# A nanobody against a DUF4177 domain protein

How does a binder hold a surface that mixes oily side chains with positive charge? On this DUF4177 domain-containing protein from Rhodobacterales, the strands present Leu43 and Leu75 alongside Lys34, Lys36 and Arg42. Another stretch, from Ala91 to Gly94, offers only small residues. A nanobody has to cover the leucines, accommodate the charges and fit against that low relief.

The effects on binding described here come from a computed score of the interface, not from experiments, and the structures are computed too.

Target sequence: MKNMLTYALCAVALSLTLSLPTTASAAECYADYKAKKDAPLRLHYGVVVLQNGCDKASAQREVAARIGQDGWTLLNVLSVFDSSQLAGKEASAGQFYLRY

Starting nanobody: QVQLVESGGGSVQAGGSLRLSCAASGNFFRPLMMGWFRQAPGKEREGVAALFVDDGDSYYADSVKGRFTVSLDNAKNTVYLQMNSLKPEDTALYYCAARVVERDPRTGGYKWKEYWGQGTQVTVSA

Predicted structure:
Amino acid sequence: MKNMLTYALCAVALSLTLSLPTTASAAECYADYKAKKDAPLRLHYGVVVLQNGCDKASAQREVAARIGQDGWTLLNVLSVFDSSQLAGKEASAGQFYLRY
Amino acid sequence: QVQLVESGGGSVQAGGSLRLSCAASGNFFRPLMMGWFRQAPGKEREGVAALFVDDGDSYYADSVKGRFTVSLDNAKNTVYLQMNSLKPEDTALYYCAARVVERDPRTGGYKWKEYWGQGTQVTVSA
């Protein structure tokens, strides 16, 4: 059974997030990229949400680490962009759209 | 839909060259990636060479680097594999493959679909 203090803290937390959209990650950025896998040789184009910076250099490090967990080698990050450019990317990324 | 037809296979002595072709046809064809795979008897299928269609950047299995070249003729919707310095271990059935974008009717979004040819035999004698 939830007590009144626990319920009040949940309500206050929700209120703060709605009225103070000041989190460092409020402005989302994305990267599109090309990757390969060996044995067998495979290629893909994908899109990810960036979590650790919106410049191309940090995007390359972050994307390489995230896709590497599934055995992919990053070839290059093509661009870094905001959500206004996502709609044109889904077709090319297919199942690798926001997958990693 | 999309059909891929390989040609140019055959028999050659070690050290020889062959050029494989893969012609793509269909009502609508917009590939993202194209490439070549091979399967030797008793072995798993392996990727040999592939490229991104948008810029032509190409990639190769280590076993064929420096000997094979993949290329694309957009005007003919045809991908080629130039195979030089052939070795008996290159003997296999060679398949063309392509990834194209298709609309997902369930979501209205897009998905890749992968198409494969029927293969062309390459035999390299010692």
């Amino acid at each position: 059974m939830k007590n009144m203090l626990t319920y009040a803290l949940c309500a206050v937390a929700l209120s703060l997030t709605l009225s103070l959209p000041t989190t460092a990650s409020a402005a989302e950025c994305y990267a599109d990229y090309k990757a390969k896998k060996d044995a067998p040789l495979r290629l893909h184009y994908g899109v990810v949400v960036l979590q650790n910076g919106c410049d191309k250099a940090s995007a390359q490090r972050e994307v390489a680490a995230r896709i590497g967990q599934d055995g992919w080698t990053l070839l290059n990050v093509l661009s870094v962009f905001d959500s206004s450019q996502l709609a044109g990317k889904e077709a090319s990324a297919g199942q690798f759209y926001l997958r990693y | 839909q999309v059909q891929l037809v390989e040609s140019g296979g055959g028999s050659v002595q070690a050290g020889g060259s062959l050029r494989l072709s893969c012609a793509a046809s269909g009502n609508f064809f917009r590939p993202l990636m194209m490439g070549w795979f091979r399967q030797a008897p008793g072995k798993e299928r392996e990727g040999v060479a592939a490229l991104f269609v948008d810029d032509g950047d190409s990639y190769y299995a280590d076993s064929v680097k420096g000997r094979f070249t993949v290329s694309l003729d957009n005007a003919k919707n045809t991908v080629y594999l130039q195979m030089n310095s052939l070795k008996p271990e290159d003997t296999a059935l060679y398949y063309c493959a392509a990834r194209v974008v298709e609309r997902d009717p369930r979501t209205g979004g897009y998905k890749w679909k992968e198409y494969w040819g029927q293969g062309t035999q390459v035999t390299v004698s010692a």

Residues are numbered sequentially along each chain, without an antibody numbering scheme. Each design is built on the running best and compared with it, beginning with the starting nanobody. Substitutions are always in the binder.

## CDR2 and the target's strands

What happens with Phe52Gln in CDR2 and Lys111His in CDR3?

Result: Predicted binding is greatly reduced, and both substitutions are dropped. The binder's Phe52 lies against the target's Lys34, Leu43, His44 and Leu75, whereas its Lys111 has no lasting contact. The variant cannot be placed reliably, so its new contacts are unknown. Replacing a nonpolar ring with a polar amide beside the leucines is the likelier cause, though the two changes are not separated.

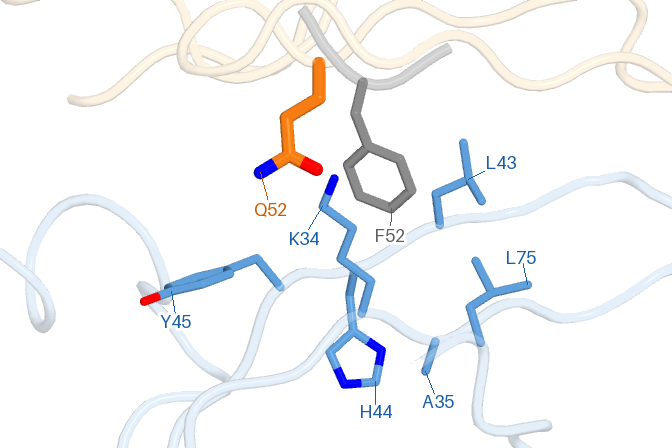
Phe52Gln near the target's Lys34, Leu43, His44 and Leu75, with the old side chain gray, the new one orange and target residues blue. Dashes in these pictures mark polar contacts in a single prediction; the discussion ignores those that don't recur across predictions.

How does the design fare with Asp54Leu and Tyr59Arg, both in CDR2?

Result: There is a large reduction in predicted binding, so the start remains the running best. Leucine cannot keep Asp54's salt bridge to the target's Lys34, although the binder's Asp57 forms one instead. Tyr59 rests on the target's Lys36, Leu43 and Leu75; arginine keeps the leucine contacts but exchanges Lys36 for Leu41. Removing an acid and adding a base plausibly suits this positive surface poorly.

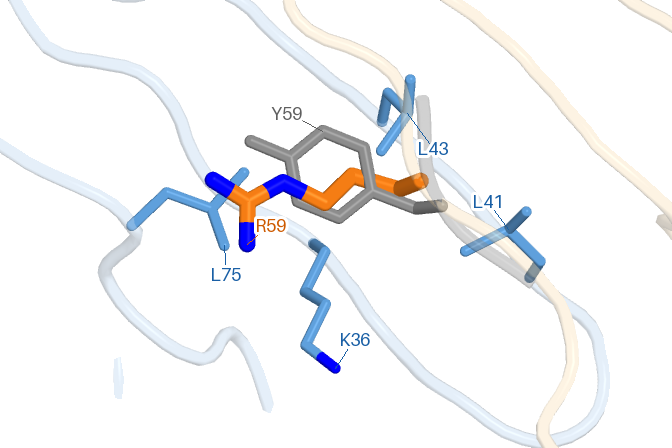
Tyr59Arg with the target's Lys36, Leu41, Leu43 and Leu75.

What about Tyr59Thr together with Tyr110Arg in CDR3?

Result: Predicted binding is again much reduced, and neither is kept. The short threonine touches the target's Leu41 and Leu43 but not Lys36 or Leu75. The binder's Phe52 also loses Leu75, and its Lys65 comes near the like-charged target Lys36. Arg110 meets the target's Ala91 just as the tyrosine does, so the contacts point toward the patch around position 59.

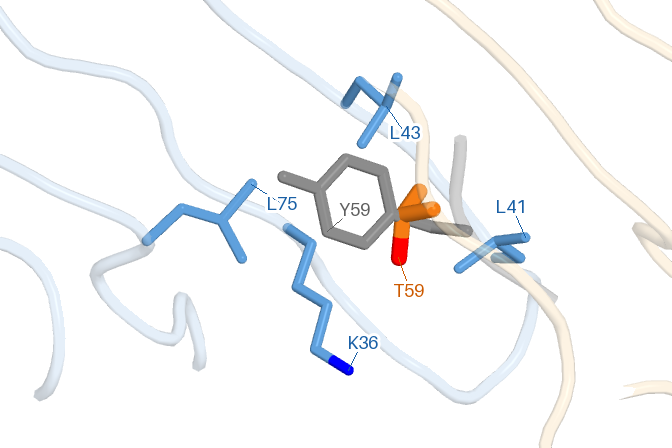
Tyr59Thr beside Lys36, Leu41, Leu43 and Leu75 of the target.

## CDR3 and the neighboring loops

What follows from Phe52Leu and, in CDR3, Trp112His?

Result: The pair sharply reduces predicted binding and is discarded. In the running best, Trp112 lies against the target's Gly94 and Gln95, while Phe52 covers the strands. No dependable arrangement emerges for the variant. Leucine is nonpolar but lacks phenylalanine's flat face, and histidine is smaller than tryptophan; this design cannot say which difference matters.

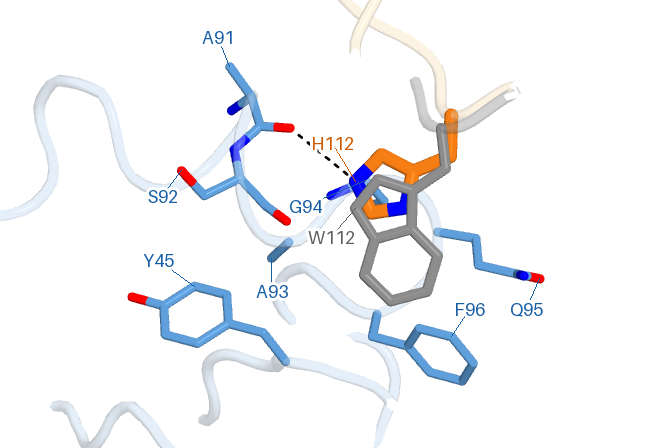
Trp112His and the target stretch from Ala91 to Phe96.

What do Leu51Tyr in CDR2 and Arg99Tyr in CDR3 do?

Result: Predicted binding is reduced by a wide margin, leaving the running best in place. Leu51 only grazes the target's Leu43. Arg99 hydrogen-bonds to that residue's backbone but sits close to the target's Arg42, a like charge. Tyrosine would remove the repulsion, yet the complex is too uncertain to interpret. Either new ring may be difficult to accommodate.

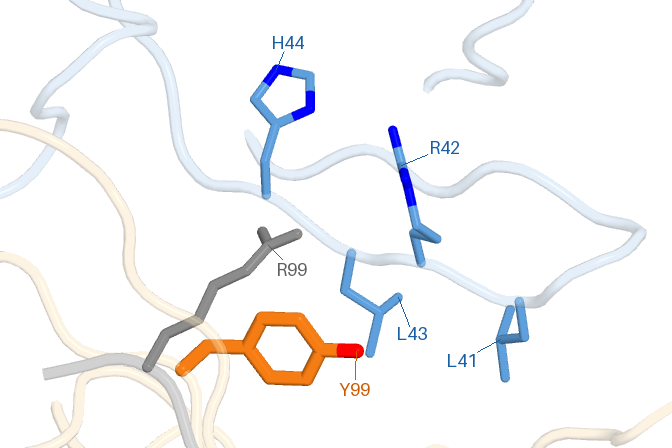
Arg99Tyr next to the target's Leu41, Arg42, Leu43 and His44.

How do Met33Phe in CDR1 and Tyr59Phe compare with the start?

Result: They greatly reduce predicted binding and are not carried forward. Met33 fits against the target's Leu43 and His44, but the rigid phenylalanine only brushes Leu43. Phe59 keeps the target's Leu43 and Leu75 while trading Lys36 for Leu41. A poorer fit at 33, the missing hydroxyl at 59, or both could be responsible.

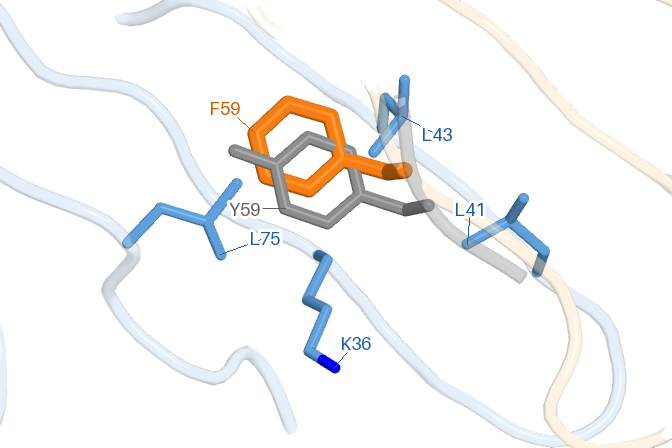
Tyr59Phe among the target's Lys36, Leu41, Leu43 and Leu75.

What is the effect of Tyr110Leu and Trp112Lys, both in CDR3?

Result: Predicted binding is improved, and this design becomes the running best. Tyr110's contact with the target's Ala91 becomes a light touch from leucine. Where tryptophan lies on Gly94 and Gln95, lysine skims Ala91 through Gly94. Meanwhile the binder's Arg30, in CDR1, gains a hydrogen bond to the target's Ser92. Slimmer side chains may let the loops settle against these small residues, though neither substitution can be credited alone.

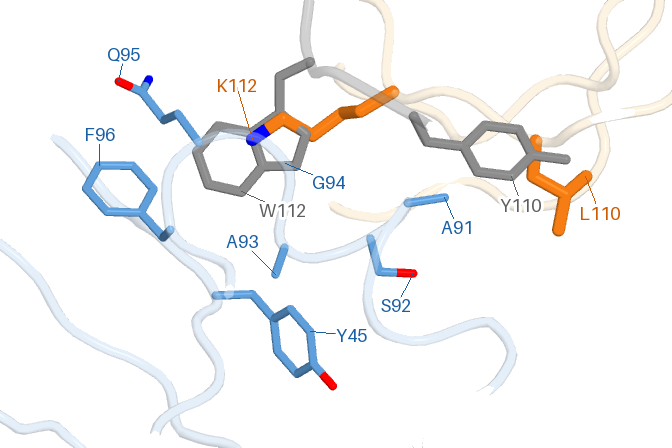
Trp112Lys and Tyr110Leu along the target's Ala91 to Phe96.

## CDR1 and the edges of the site

What happens when Arg30Gly is combined with Tyr59Asn?

Result: A large reduction in predicted binding follows, and the running best stands. Glycine has no side chain to bond with the target's Ser92, and asparagine is a small, polar substitute for a ring that covers the target's Leu43 and Leu75. Both losses are plausible causes, but the model offers no trustworthy placement in which to check them.

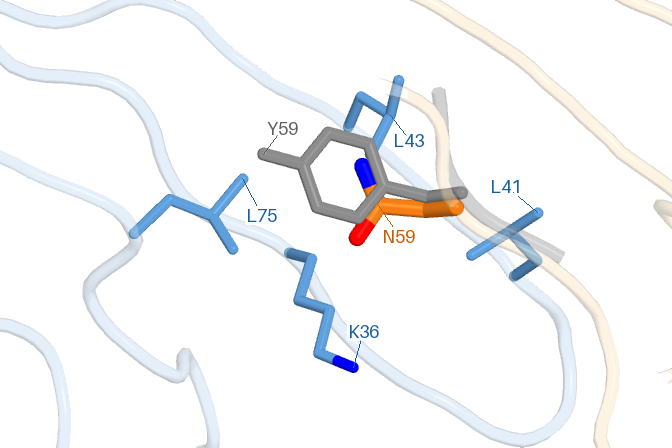
Tyr59Asn with target residues Lys36, Leu41, Leu43 and Leu75.

How does the running best respond to Asp55Ser in CDR2 and Lys112Ile?

Result: Predicted binding is essentially unchanged, and the pair is not adopted. Serine replaces Asp55's salt bridge to the target's Lys34 with a glancing contact. Isoleucine skims Ala91, Ser92 and Gly94, much as lysine does. The binder's Arg30 loses its hydrogen bond, while its Phe37 and Glu114 regain contacts with the target's Arg42 that the start also has. Gains and losses may cancel, and position 112 seems not to need a charge.

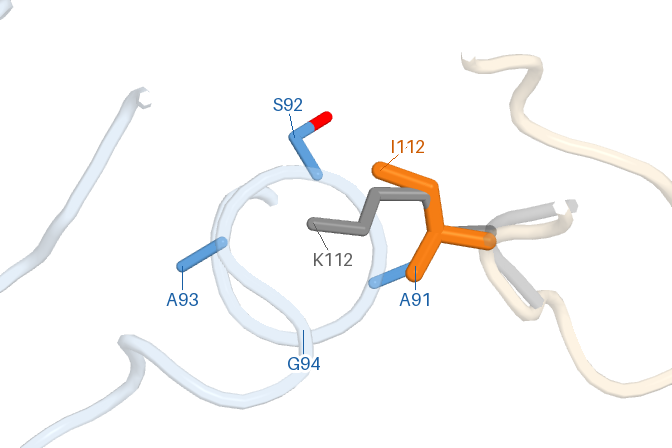
Lys112Ile beside the target's Ala91, Ser92, Ala93 and Gly94.

What do Pro31Leu and Met33Ile in CDR1 bring?

Result: They improve predicted binding and join the running best. Position 31 makes no persistent target contact with either residue. Ile33 keeps methionine's contact with the target's Leu43 but not His44. The binder's framework Phe37 now rests on the target's Arg42, and Glu114 forms a salt bridge with it. Those contacts also appear in the previous design without a gain, so they are an incomplete explanation; a change in loop shape may contribute.

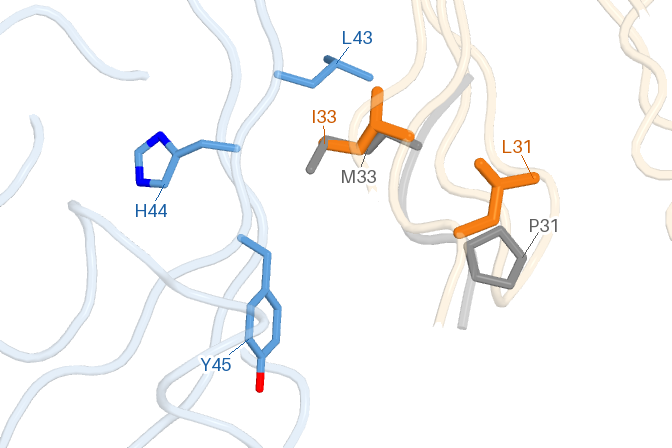
Met33Ile and Pro31Leu, shown with the target's Leu43, His44 and Tyr45.

What comes of Ser58Ala in CDR2 and Gly109Arg in CDR3?

Result: Predicted binding stays about the same, and neither is retained. Neither position holds a contact with the target before or after, which probably explains why even a long, charged arginine makes little difference.

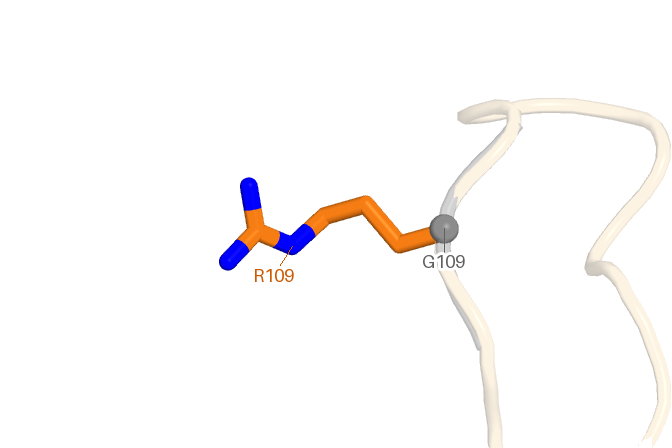
Gly109Arg, with no target residue near enough to be drawn.

## The patch around target Lys34, Arg42 and Leu43

How do Leu51Phe and Asp54Tyr fare in CDR2?

Result: Predicted binding is reduced, so both are set aside. Phe51 grazes the target's Leu43 just as leucine does. Tyr54 gives up the salt bridge to the target's Lys34 and finds no steady partner. The binder's Asp57 takes over the pairing, as it does with Asp54Leu, which suggests that this neighbor may be an imperfect substitute.

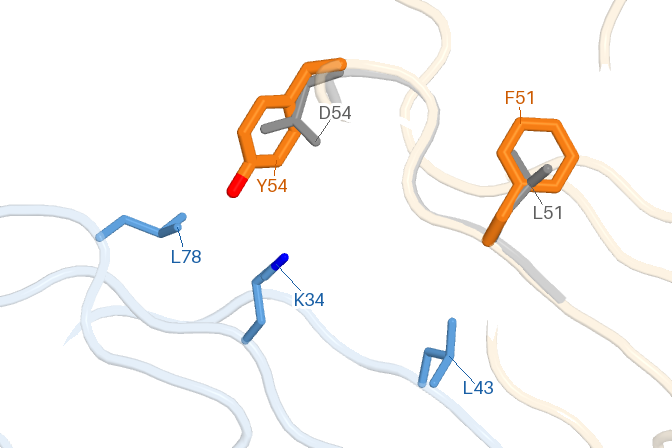
Asp54Tyr and Leu51Phe with the target's Lys34, Leu43 and Leu78.

What is the outcome of Phe52Tyr, Asp55Gln and Tyr59Ile in CDR2, plus Glu114Gln in CDR3?

Result: Together they greatly reduce predicted binding, and none is kept. The glutamines remove charges that pair with the target's Lys34 and Arg42. Position 52 gains a hydroxyl in a largely nonpolar setting, and position 59 loses its ring over the target's leucines. With no reliable model of the complex, the loss cannot be apportioned.

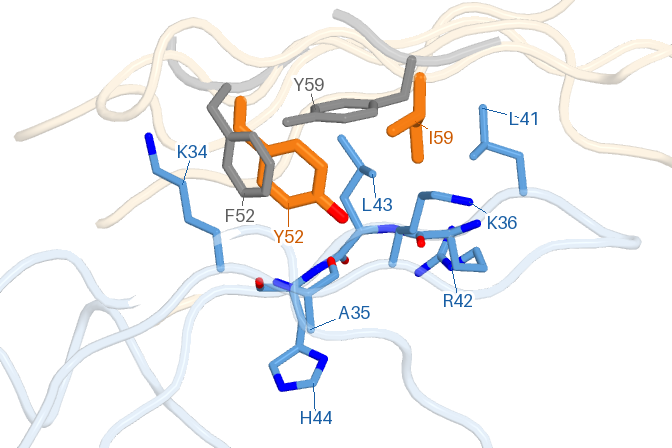
Phe52Tyr and Tyr59Ile, laid onto the earlier design's pose, near the target's Lys34, Lys36, Leu43 and His44.

What happens with Phe52Met and Tyr59Ser?

Result: Predicted binding is heavily reduced, and the running best is retained. Both original rings cover the target's Leu43 and Leu75. Flexible methionine and small serine probably cannot supply the same broad surface, although the variant's position on the target is too uncertain to confirm this.

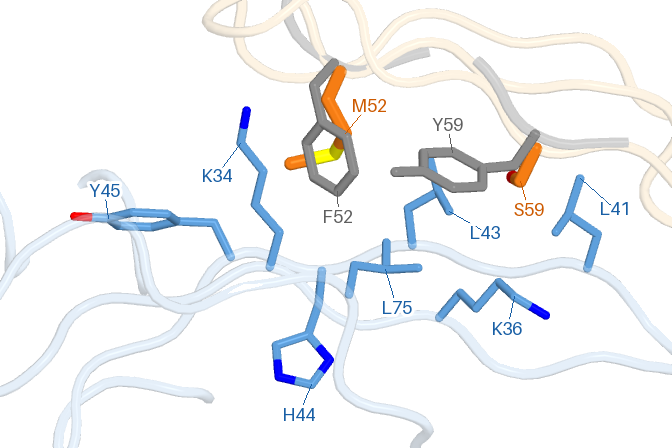
Phe52Met and Tyr59Ser, laid onto the earlier design's pose, with the target's Lys34, Leu43, His44 and Leu75.

What do Arg99Asp, Glu102Val, Lys111Val and Lys113Arg do in CDR3?

Result: Predicted binding is improved, and all four enter the running best. Asp99 has no steady target contact, so it gives up arginine's hydrogen bond to the Leu43 backbone but also ends the like-charge encounter with the target's Arg42. Positions 102 and 113 remain out of contact, and Val111 brushes the target's Ala91 as lysine does in the running best before it. The binder's Ile33 gains the target's His44, while Lys112 loses a hydrogen bond to the target's Ala93 backbone. Relief of repulsion is a reasonable inference, but it is not isolated, and the earlier Arg99Tyr design shows that removing this charge is no guarantee.

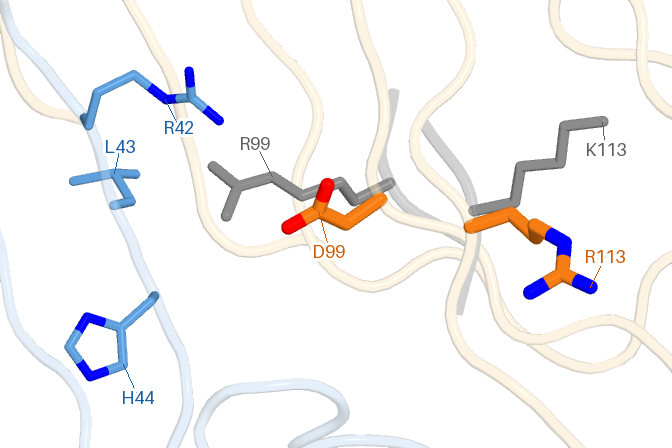
Arg99Asp and Lys113Arg, shown with the target's Arg42, Leu43 and His44.

How does the design respond to Phe52Val and Tyr59Phe?

Result: The pair brings a large reduction in predicted binding and is dropped. Valine keeps only the target's Lys34, losing Leu43, His44 and Leu75. Phe59 again exchanges the target's Lys36 for Leu41. The binder's Ile33 loses His44, and Asp57 replaces Asp54 as a partner for Lys34. The smaller side chain at 52 appears to leave the patch poorly filled, though position 59 may share the blame.

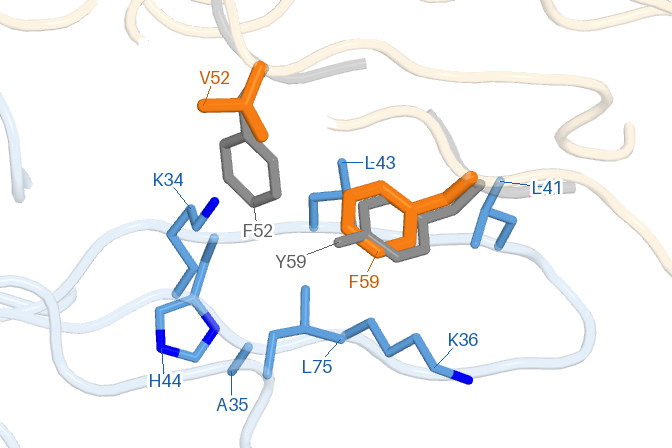
Tyr59Phe and Phe52Val near the target's Lys34, Lys36, Leu43, His44 and Leu75.

## What this target wants from a binder

The best design carries Pro31Leu, Met33Ile, Arg99Asp, Glu102Val, Tyr110Leu, Lys111Val, Trp112Lys and Lys113Arg. Its predicted binding is greatly improved over the start, and its interface is modelled with confidence.

Final nanobody: QVQLVESGGGSVQAGGSLRLSCAASGNFFRLLIMGWFRQAPGKEREGVAALFVDDGDSYYADSVKGRFTVSLDNAKNTVYLQMNSLKPEDTALYYCAADVVVRDPRTGGLVKREYWGQGTQVTVSA

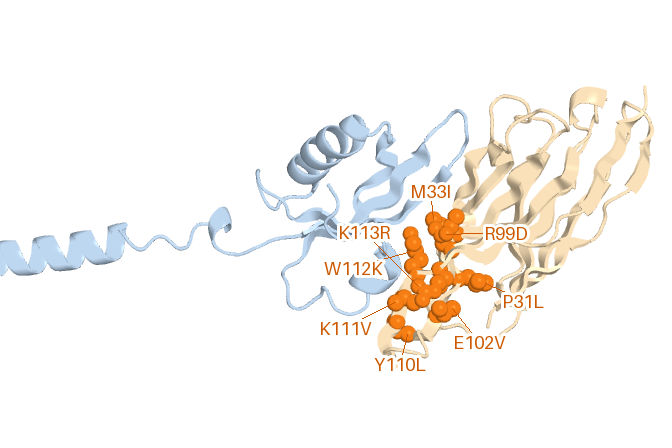
The whole final complex, with the target pale blue, the binder pale orange and the side chains that differ from the start as orange spheres.

The predictions favor the binder's Phe52 and Tyr59 as an aromatic cover for the target's Leu43 and Leu75, with aliphatic Ile33 and small Ala50 alongside. Every design that changes either ring has much lower predicted binding, even with conservative replacements, although each also carries another substitution.

Around that core, they favor acids facing the target's bases: Asp54 and the seemingly more dispensable Asp55 at Lys34, and Glu114, beside Phe37, at Arg42. Along the target's Ala91 to Gly94, they favor Arg30 as a hydrogen-bond donor, nonpolar Leu32 and Val101, and nonaromatic side chains at 110 and 112.

The predictions argue against disturbing Phe52 or Tyr59 and, more tentatively, against rings at 33 and 51, losing the acid at 54, and positive charge at 99 beside the target's Arg42.